Designing an antibody against a DUF739 family protein

The binder covers a patch of helix and loop on a DUF739 family protein from Dialister, a surface that mixes aromatic rings with polar and acidic side chains. The binder is an antibody Fv, with each chain numbered sequentially as shown. All structures and binding effects described here are predicted by computation rather than measured.

Target sequence: MRGKERPKFKYDYLRGFIRENFETLANYASFLGISPSTLNDRLNGNTSFTQDDIYKTANFALDRKLTAAEVDLLFFNF

Starting design: VH: EVQLQQSGAELVRPGASVKLSCTASGFPLLYKEIHWVKQRPEQGLEWIGRIETNDGDTRYAPKFQDKATITADTSSNTAYLQLSSLTSEDTAVYYCTRTKNYGSYYLAYWGQGTTLTVSS VL: DIQMTQTTSSLSASLGDRVTISCRASQDISNKLNWYQQKPDGTVKLLIYYASKLQSGVPSRFSGSGSGTDYSLTISNLEQEDIATYFCQQSYSDTWTFGGGTKVEIK

Predicted starting complex, target first:
């Protein structure tokens, strides 16, 4: 039964990325087009980040496209 | 390289309208804050307002609420400042600027400015 | 609107001098205070943000300090390229405002 649960990602690097590049969780939530409470649910692992969330971050959070290694670190870190 | 390239100098008559442009290069305009700043000859800088390019949300200084309209066209990577009912008080250099990141509270990138002369 | 006051509109200093430019806000702005440099050709760039944080690529001779209503920009070793007008700006309120500017000239 326990083997059915999705991997539970760690978002410590993403939280650092948000602080550095958006200053607040509220700003990042606004950037993604979601509520702050929805963002908290995702950061706490209660819900998953969507492909849209990851796409927006990878392509528009910085003035360059994130590398695959950076995306992995931010969203797929264990 | 992040650049904001502004349109050329304008000479216009009082009562007319003008639309100044600011084209982004080296970055997509979408999900950015574009601000506009006015500088009259031998005077200081005045903040006009800003646009959030993801949803078109705008904010203006009260002085410019009925004077300025800020828009953006993300497909052409260009932001615009429209000024209406021009008077000699509108003769100035107009800068487009961008915050460093979405939600940042400082203007990290500046265009070269566009000179507007309103002359009868 | 929050008024930003730079009482010194113009100053002259010698190369190598320490120059300090003052800026006062009409209310507490909680360090949401930025400094900009405008060269004589009109080019504007950010120097300092959040009162004291140095923008990338800005020489370390520039520093910012202050809190509450009183802020300052310091150039520790004035160079020829520092001939410019310096503006403070608050981003605390919904309406951003600039100080009147301080023009720095070499004697």
């Amino acid at each position: 039964m326990r083997g059915k649960e999705r991997p539970k990602f760690k978002y410590d690097y993403l939280r650092g990325f948000i602080r550095e590049n958006f200053e607040t969780l509220a700003n990042y939530a606004s950037f993604l087009g979601i509520s702050p409470s929805t963002l908290n649910d995702r950061l706490n692992g209660n819900t998953s980040f969507t492909q849209d969330d990851i796409y927006k971050t990878a392509n528009f959070a910085l003035d360059r496209k994130l590398t695959a290694a950076e995306v992995d670190l931010l969203f797929f870190n264990f | 390289e992040v650049q904001l390239q502004q349109s050329g100098a304008e000479l216009v008559r009082p009562g007319a309208s003008v639309k100044l442009s600011c084209t982004a290069s080296g970055f997509p305009l979408l999900y950015k804050e574009i601000h506009w700043v006015k500088q009259r000859p031998e005077q200081g800088l005045e903040w006009i307002g800003r646009i959030e390019t993801n949803d078109g949300d705008t904010r203006y200084a009260p002085k410019f609420q009925d004077k300025a309209t800020i828009t953006a066209d993300t497909s052409s990577n260009t932001a615009y400042l429209q000024l209406s009912s021009l008077t000699s008080e509108d003769t100035a250099v107009y800068y487009c600027t961008r915050t460093k990141n979405y939600g940042s509270y400082y203007l990290a990138y500046w265009g070269q400015g566009t000179t507007l002369t309103v002359s009868s | 609107d929050i008024q930003m006051t730079q009482t010194t509109s113009s100053l002259s200093a010698s190369l190598g001098d320490r120059v300090t430019i003052s800026c006062r806000a009409s209310q507490d702005i909680s360090n949401k205070l930025n400094w900009y440099q405008q060269k004589p050709d009109g080019t504007v760039k950010l120097l300092i943000y959040y009162a004291s944080k140095l923008q990338s690529g800005v020489p370390s001779r520039f520093s910012g300090s202050g809190s509450g209503t009183d802020y300052s920009l310091t150039i520790s070793n004035l160079e020829q390229e520092d001939i410019a007008t310096y503006f403070c700006q608050q981003s605390y309120s919904d309406t951003w405002t600039f100080g009147g500017g301080t023009k720095v000239e070499i004697k």

At the start, heavy-chain Pro28, Leu30 and Tyr31 rest against the target's helical Phe60. Heavy-chain Asn101, Tyr102 and Gly103 meet target Asn21, Phe22, Asn27, Ser30 and Phe31. In the target's loops, Asp63 forms a salt bridge with heavy-chain Arg98, and Glu23 hydrogen-bonds to light-chain Tyr50. Each variant is built from and compared with the current lead, initially this design.

Problem: What does heavy-chain Tyr31His do in CDR-H1?

Solution: It is predicted to bind worse. The tyrosine lies against target Phe31, Lys56 and Phe60, whereas the histidine variant cannot be placed reliably. A smaller, more polar ring probably suits this largely aromatic surface less well.

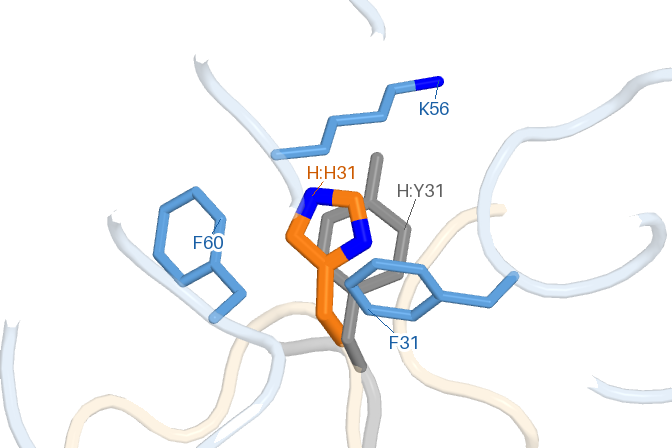
Heavy-chain Tyr31His is shown near target Phe31, Lys56 and Phe60, with the old side chain gray, the new one orange and target residues blue. Only one of the repeated predictions is pictured each time, with dashes for its possible hydrogen bonds; only those that persist from model to model count as bonds in the text.

Problem: How does heavy-chain Asn54Tyr with light-chain Asn31Asp/Thr95Val fare?

Solution: The variant comes out behind in the prediction. None of the original residues, in CDR-H2, CDR-L1 and CDR-L3 respectively, holds a steady target contact, and the new binding arrangement is uncertain. The contacts do not explain the loss.

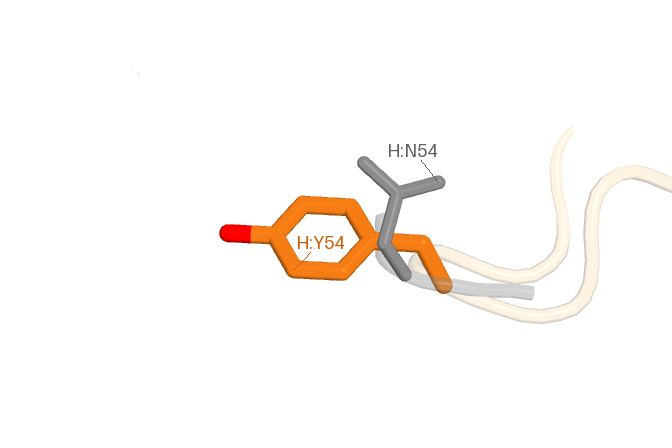
Heavy-chain Asn54Tyr is shown, with no target residue near enough to draw.

Problem: What follows from heavy-chain Lys32Arg in CDR-H1?

Solution: This substitution is predicted to boost binding, and it becomes the current lead. Lysine only grazes target Phe60, Leu62 and Asp63. Arginine hydrogen-bonds to the backbone of Phe60 and Leu62 and forms a salt bridge with Asp63. Its broad guanidinium group can donate hydrogen bonds in several directions, which likely outweighs the loss of heavy-chain Asn101's bond to the target Asn21 backbone.

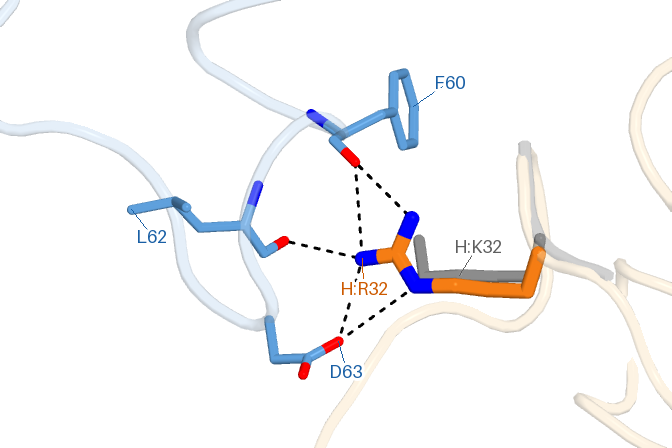
Heavy-chain Lys32Arg is shown with target Phe60, Leu62 and Asp63.

Problem: What happens with heavy-chain Phe27His/Thr99Asn and light-chain Ile29Val?

Solution: Predicted affinity is higher, and all three are carried forward. In CDR-H1, histidine keeps phenylalanine's contact with target Asp63 and adds a hydrogen bond to the Leu62 backbone. The other two positions make no steady contact before or after. Elsewhere in the heavy chain, Lys100 gains a salt bridge and Tyr109 a hydrogen bond to target Asp63, and Asn101 regains its bond to target Asn21, while Ser104 loses one to target Glu23. The richer polar network may explain the gain, but no single substitution can be credited.

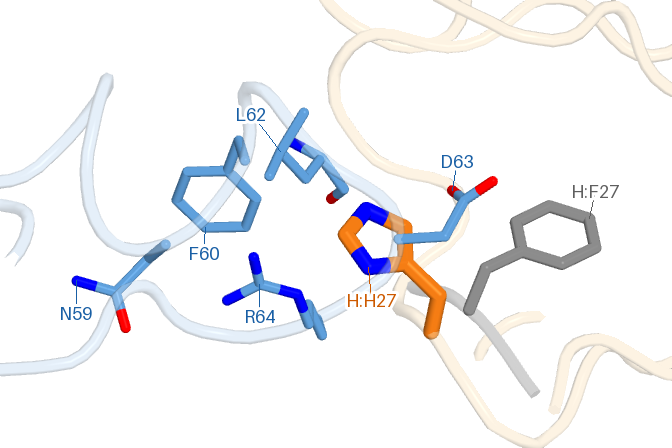
Heavy-chain Phe27His is shown with target Asn59, Phe60, Leu62, Asp63 and Arg64.

Problem: What is the effect of heavy-chain Tyr105Arg in CDR-H3?

Solution: The variant is predicted to bind better and takes over as the current lead. Tyrosine merely brushes target Glu23, and arginine has no lasting contact, so the contacts do not account for the gain. Longer-range attraction to the acidic target residue is one possibility.

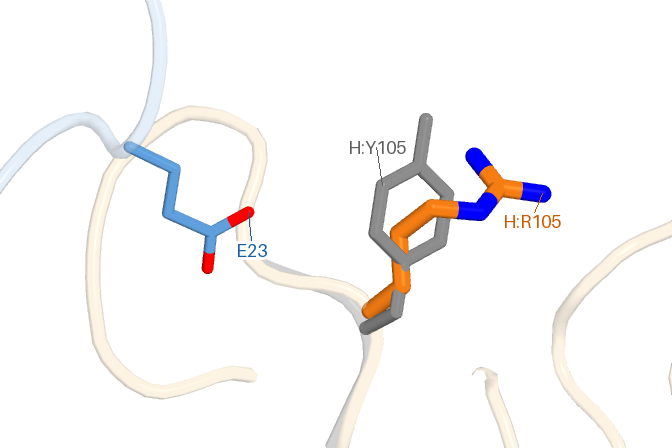
Heavy-chain Tyr105Arg is shown with target Glu23.

Problem: How does heavy-chain Arg98His, at the base of CDR-H3, compare?

Solution: It is predicted to destabilize the complex greatly. Arginine's salt bridge to target Asp63 disappears, and the shorter, mostly neutral histidine probably lacks the reach and charge to replace it. Heavy-chain Tyr109 settles against that aspartate, and heavy-chain Asn101 moves its backbone bond from target Asn21 to Ala61, without making up the loss.

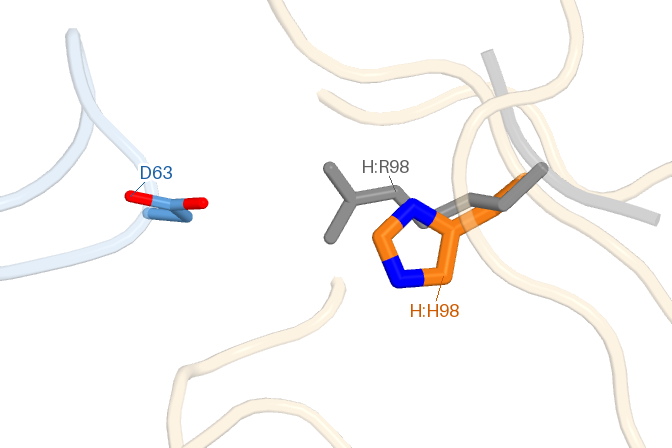
Heavy-chain Arg98His is shown with target Asp63.

Problem: What comes of heavy-chain Tyr31Phe/Tyr102Arg with light-chain Tyr50Phe?

Solution: Predicted affinity is far lower, and the model finds no dependable arrangement. In the current lead, heavy-chain Tyr102 lies against target Phe22, Ser30 and Phe31 and hydrogen-bonds to Ser30, so arginine would bring charge to an aromatic patch. Phenylalanine keeps a ring at heavy-chain 31, but at light-chain 50 in CDR-L2 it lacks the hydroxyl for bonding to target Glu23. This variant cannot separate those effects.

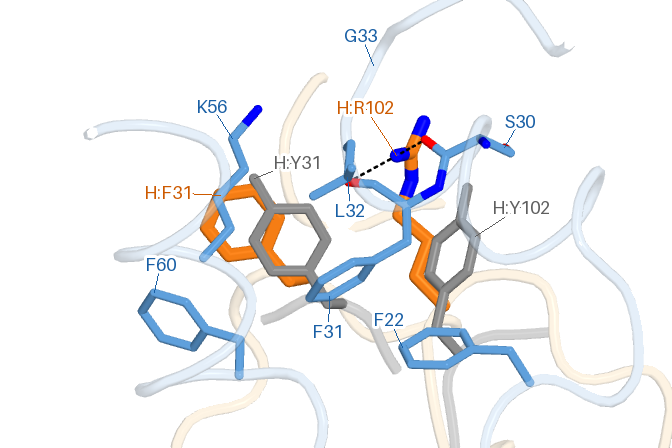
Heavy-chain Tyr102Arg and Tyr31Phe are shown with target residues including Phe22, Ser30, Phe31, Lys56 and Phe60.

Problem: How does CDR-H1 respond to heavy-chain His27Asn/Pro28Lys/Arg32Tyr?

Solution: The variant comes out far behind in the prediction. Asn27 touches target Asp63 and Arg64 but lacks histidine's backbone bond, and Lys28 lies against target Leu62 and Asp63 where proline met Phe60. Tyr32 keeps neither arginine's salt bridge nor its backbone bonds, which in the current lead include target Ala61. Heavy-chain Lys100 also loses its salt bridge, and heavy-chain Tyr31 leaves target Lys56. Together the substitutions appear to loosen the polar hold on this loop.

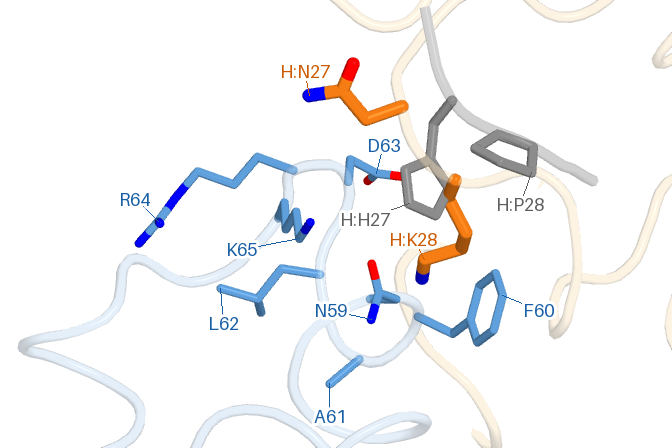
Heavy-chain His27Asn and Pro28Lys are shown with target Asn59 through Lys65.

Problem: What does heavy-chain Pro28Gly do?

Solution: Predicted binding is about the same, and the current lead stays. Proline's contact with target Phe60 vanishes, as glycine has no side chain to offer. That contact therefore seems to contribute little.

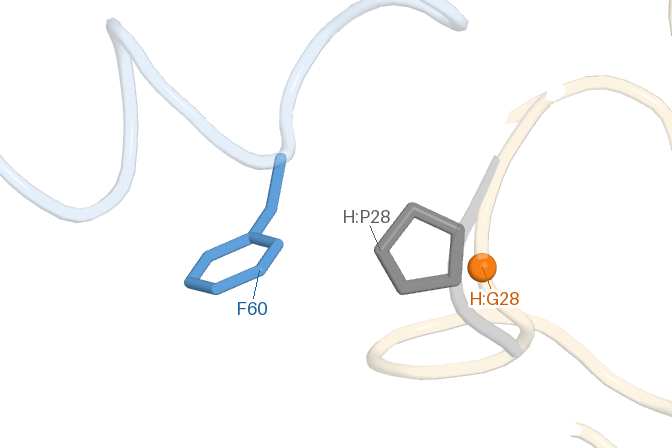
Heavy-chain Pro28Gly is shown with target Phe60.

Problem: What is the result of heavy-chain Arg32Tyr/Lys100Thr/Tyr102Thr?

Solution: The combination is predicted to diminish binding sharply, and its placement on the target is unresolved. It removes positive charges that pair with target Asp63, along with the ring that covers target Phe22 and Phe31. Weakening both regions at once is a plausible cause, though each substitution's share is unknown.

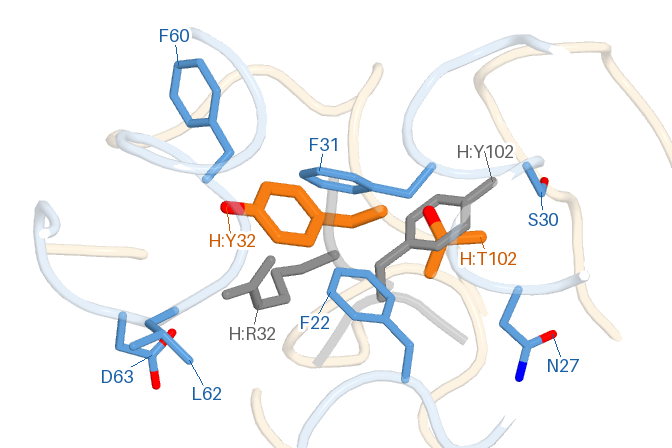
Heavy-chain Tyr102Thr and Arg32Tyr are shown with target residues including Phe22, Ser30, Phe31, Phe60 and Asp63.

Problem: How does heavy-chain Tyr31Phe fare by itself?

Solution: Predicted affinity is essentially unchanged, so the current lead keeps tyrosine. Phenylalanine meets the same target residues, Phe31, Lys56 and Phe60, while heavy-chain His27 picks up contact with target Arg64. Set beside the histidine result, this suggests that the hydrophobic ring matters and the hydroxyl is dispensable. It also points to heavy-chain Tyr102Arg, light-chain Tyr50Phe or a combined effect for the earlier loss in the variant containing all three.

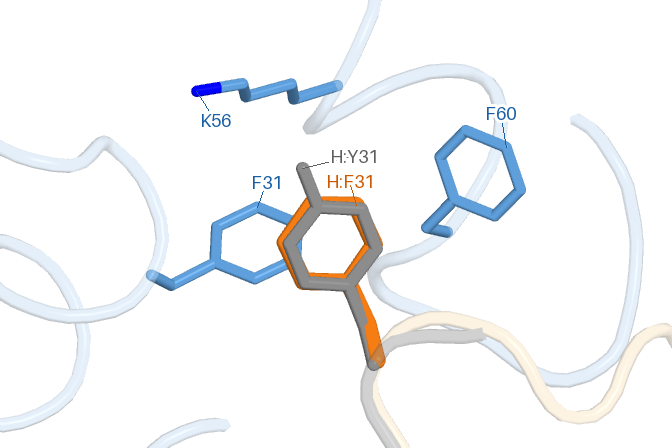
Heavy-chain Tyr31Phe is shown with target Phe31, Lys56 and Phe60.

Problem: What happens with heavy-chain Arg98Thr?

Solution: This variant is predicted to bind much worse. Threonine has no steady target contact, and the salt bridges from heavy-chain Arg32 and Lys100 to target Asp63 go along with Arg98's own. Heavy-chain framework residue Val2 also leaves that aspartate, although heavy-chain His27 gains contact with target Arg64. Arg98 may help position the aspartate for its other partners.

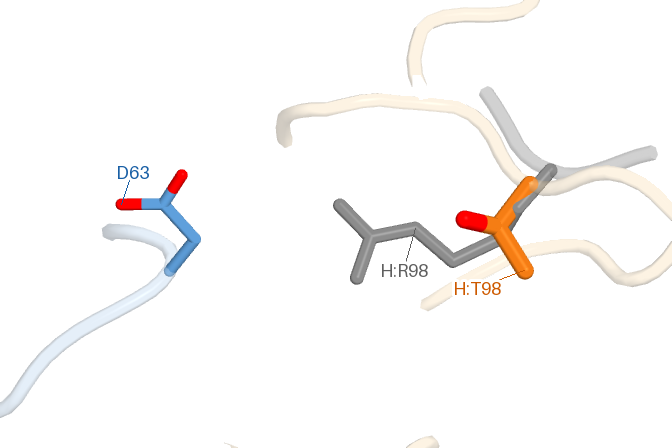
Heavy-chain Arg98Thr is shown with target Asp63.

Problem: And what about heavy-chain Arg98Tyr?

Solution: Binding is predicted to be much worse here too. Tyrosine is large but uncharged, and it fails to engage target Asp63. Heavy-chain Arg32 and Val2 lose their salt bridge and contact, respectively, with that residue, and heavy-chain Pro28 parts from target Phe60. With histidine, threonine and tyrosine all behind, the position appears to need a long, positive side chain.

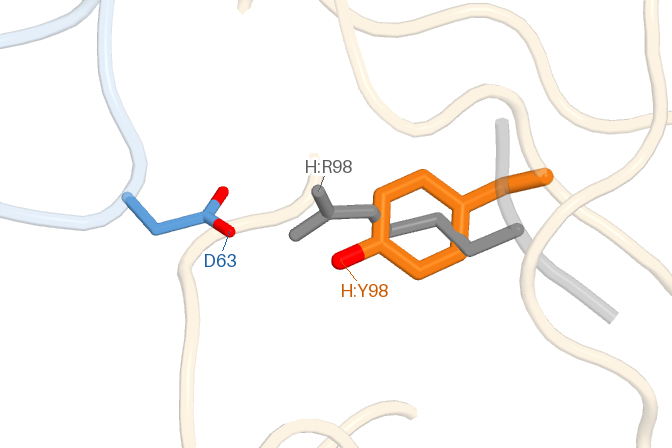
Heavy-chain Arg98Tyr is shown with target Asp63.

Problem: What does heavy-chain Arg32Leu do?

Solution: It is predicted to destabilize the complex severely. Leucine only skims target Asp63, and its hydrocarbon side chain can form neither the salt bridge nor the bonds to the backbone of Phe60, Ala61 and Leu62. Heavy-chain Tyr31 also loses touch with target Lys56. Since lysine also does less well here, arginine's hydrogen-bonding shape probably counts as well as its charge.

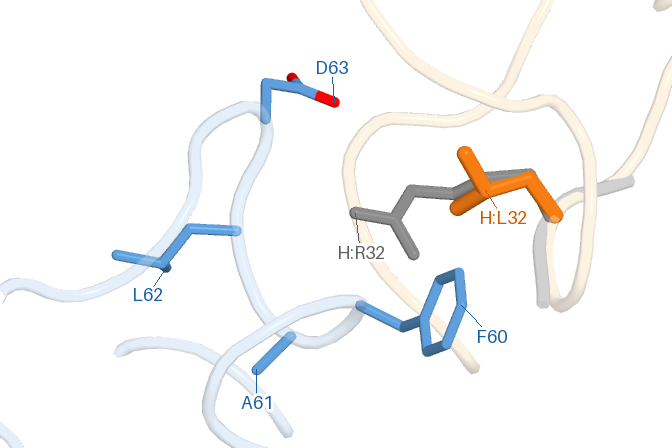
Heavy-chain Arg32Leu is shown with target Phe60, Ala61, Leu62 and Asp63.

Problem: How does heavy-chain Tyr102Ser/Tyr106Ser with light-chain Tyr50Asn compare?

Solution: Predicted affinity drops steeply. Heavy-chain Ser102 still touches target Phe31 but gives up Phe22 and Ser30, and Ser106 loses tyrosine's faint contact with target Glu23. Light-chain Asn50 preserves the hydrogen bond to that glutamate without the ring's close fit. Heavy-chain Lys100's salt bridge also goes. The small polar side chains likely cover too little surface, though none is tested alone.

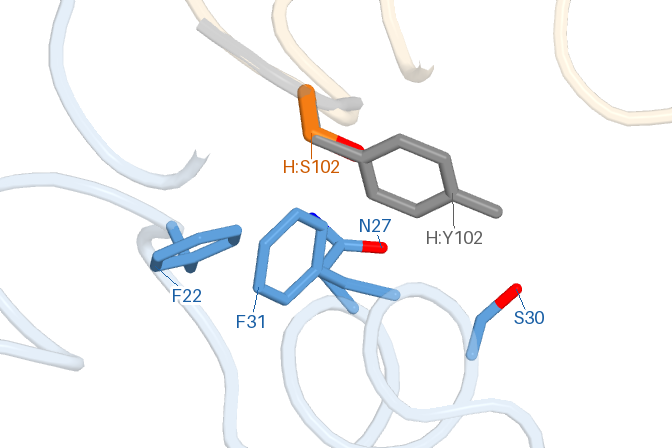
Heavy-chain Tyr102Ser is shown with target Phe22, Asn27, Ser30 and Phe31.

Problem: What follows from heavy-chain Arg32Pro/Ser104Pro with light-chain Tyr50Phe?

Solution: The variant falls far behind in the prediction, with no trustworthy model of the complex. Proline cannot reproduce arginine's bonds to the target loop, and phenylalanine cannot match tyrosine's bond to target Glu23. Heavy-chain Ser104 only grazes that glutamate, but prolines may also reshape CDR-H1 and CDR-H3. Any of these changes could contribute.

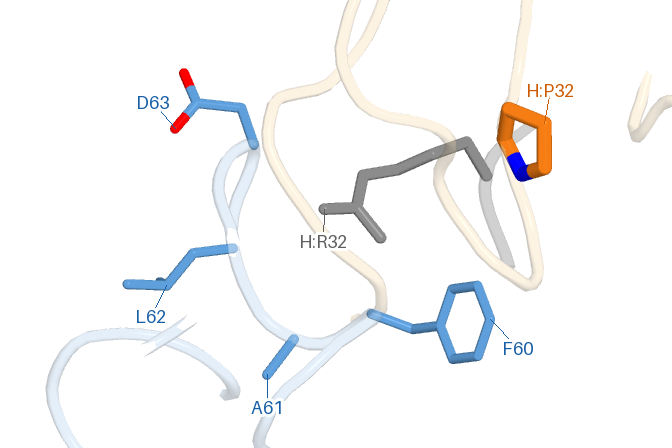
Heavy-chain Arg32Pro is shown with target Phe60, Ala61, Leu62 and Asp63.

Problem: What is the effect of heavy-chain Ser104Lys in CDR-H3?

Solution: It is predicted to diminish binding. Where serine hardly reaches target Glu23, lysine forms a salt bridge with it, lies against Asn21 and hydrogen-bonds to the Glu20 backbone. Meanwhile, heavy-chain Asn101 switches its backbone bond from target Asn21 to Ala61. That shift, or the cost of taking charged groups out of water, may offset the additions, but the contacts alone do not explain the result.

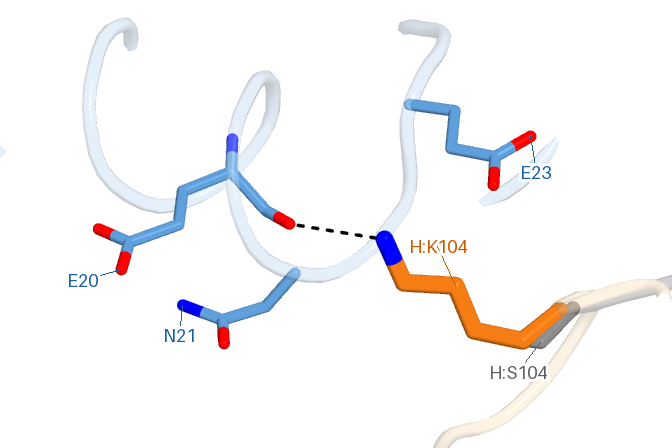
Heavy-chain Ser104Lys is shown with target Glu20, Asn21 and Glu23.

Problem: What happens with heavy-chain His27Phe/Arg32Lys/Asn101Ala?

Solution: The variant is predicted to bind far worse. The first two substitutions restore starting residues: Phe27 touches target Asp63 without bonding to Leu62, and Lys32 keeps only the backbone bond to target Phe60. Ala101 still meets target Asn21 but loses asparagine's hydrogen bond. Heavy-chain Lys100 and Tyr109 lose their bonds to target Asp63, as heavy-chain Tyr102 does to target Ser30. The loss probably reflects this broad thinning of polar contacts.

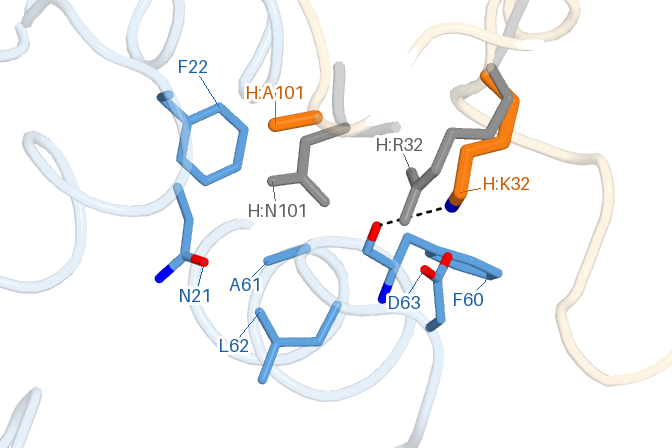
Heavy-chain Arg32Lys and Asn101Ala are shown with target Asn21, Phe22 and Phe60 through Asp63.

The best design overall is the current lead, carrying heavy-chain Phe27His/Lys32Arg/Thr99Asn/Tyr105Arg and light-chain Ile29Val. It is predicted to bind far better than the starting design, and its interface is modelled with confidence.

Final design: VH: EVQLQQSGAELVRPGASVKLSCTASGHPLLYREIHWVKQRPEQGLEWIGRIETNDGDTRYAPKFQDKATITADTSSNTAYLQLSSLTSEDTAVYYCTRNKNYGSRYLAYWGQGTTLTVSS VL: DIQMTQTTSSLSASLGDRVTISCRASQDVSNKLNWYQQKPDGTVKLLIYYASKLQSGVPSRFSGSGSGTDYSLTISNLEQEDIATYFCQQSYSDTWTFGGGTKVEIK

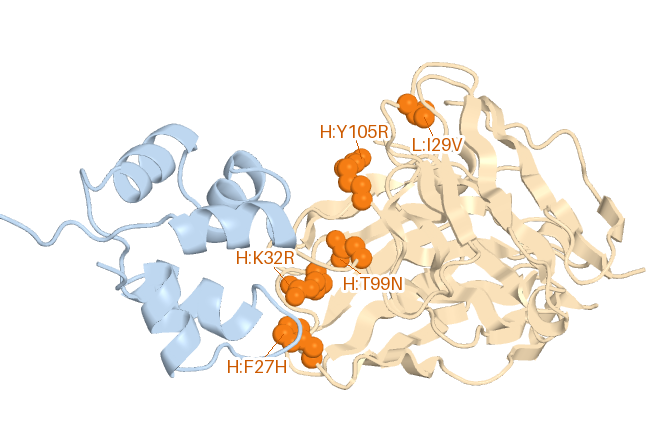
The whole final complex is shown with the target pale blue, the binder pale orange and side chains that differ from the start as orange spheres.

The predictions favor a binder that surrounds target Asp63 with positive charge and hydrogen-bonds to the neighboring backbone. Arginines at heavy-chain 32 and 98 have the clearest support, with heavy-chain His27, Lys100 and Tyr109 completing the network. Against the target's phenylalanines, they favor a hydrophobic ring, tyrosine or phenylalanine, at heavy-chain 31. Heavy-chain Asn101 and Tyr102 and light-chain Tyr50 also seem worth keeping, though they are changed only in combinations. Arginine is preferred to tyrosine at heavy-chain 105 despite making no steady contact, and heavy-chain 28 tolerates glycine.

The predictions argue against uncharged replacements for the arginines at heavy-chain 32 and 98, histidine at heavy-chain 31, and shrinking the interface tyrosines together. They also disfavor lysine at heavy-chain 104, where an added salt bridge comes with lower predicted affinity.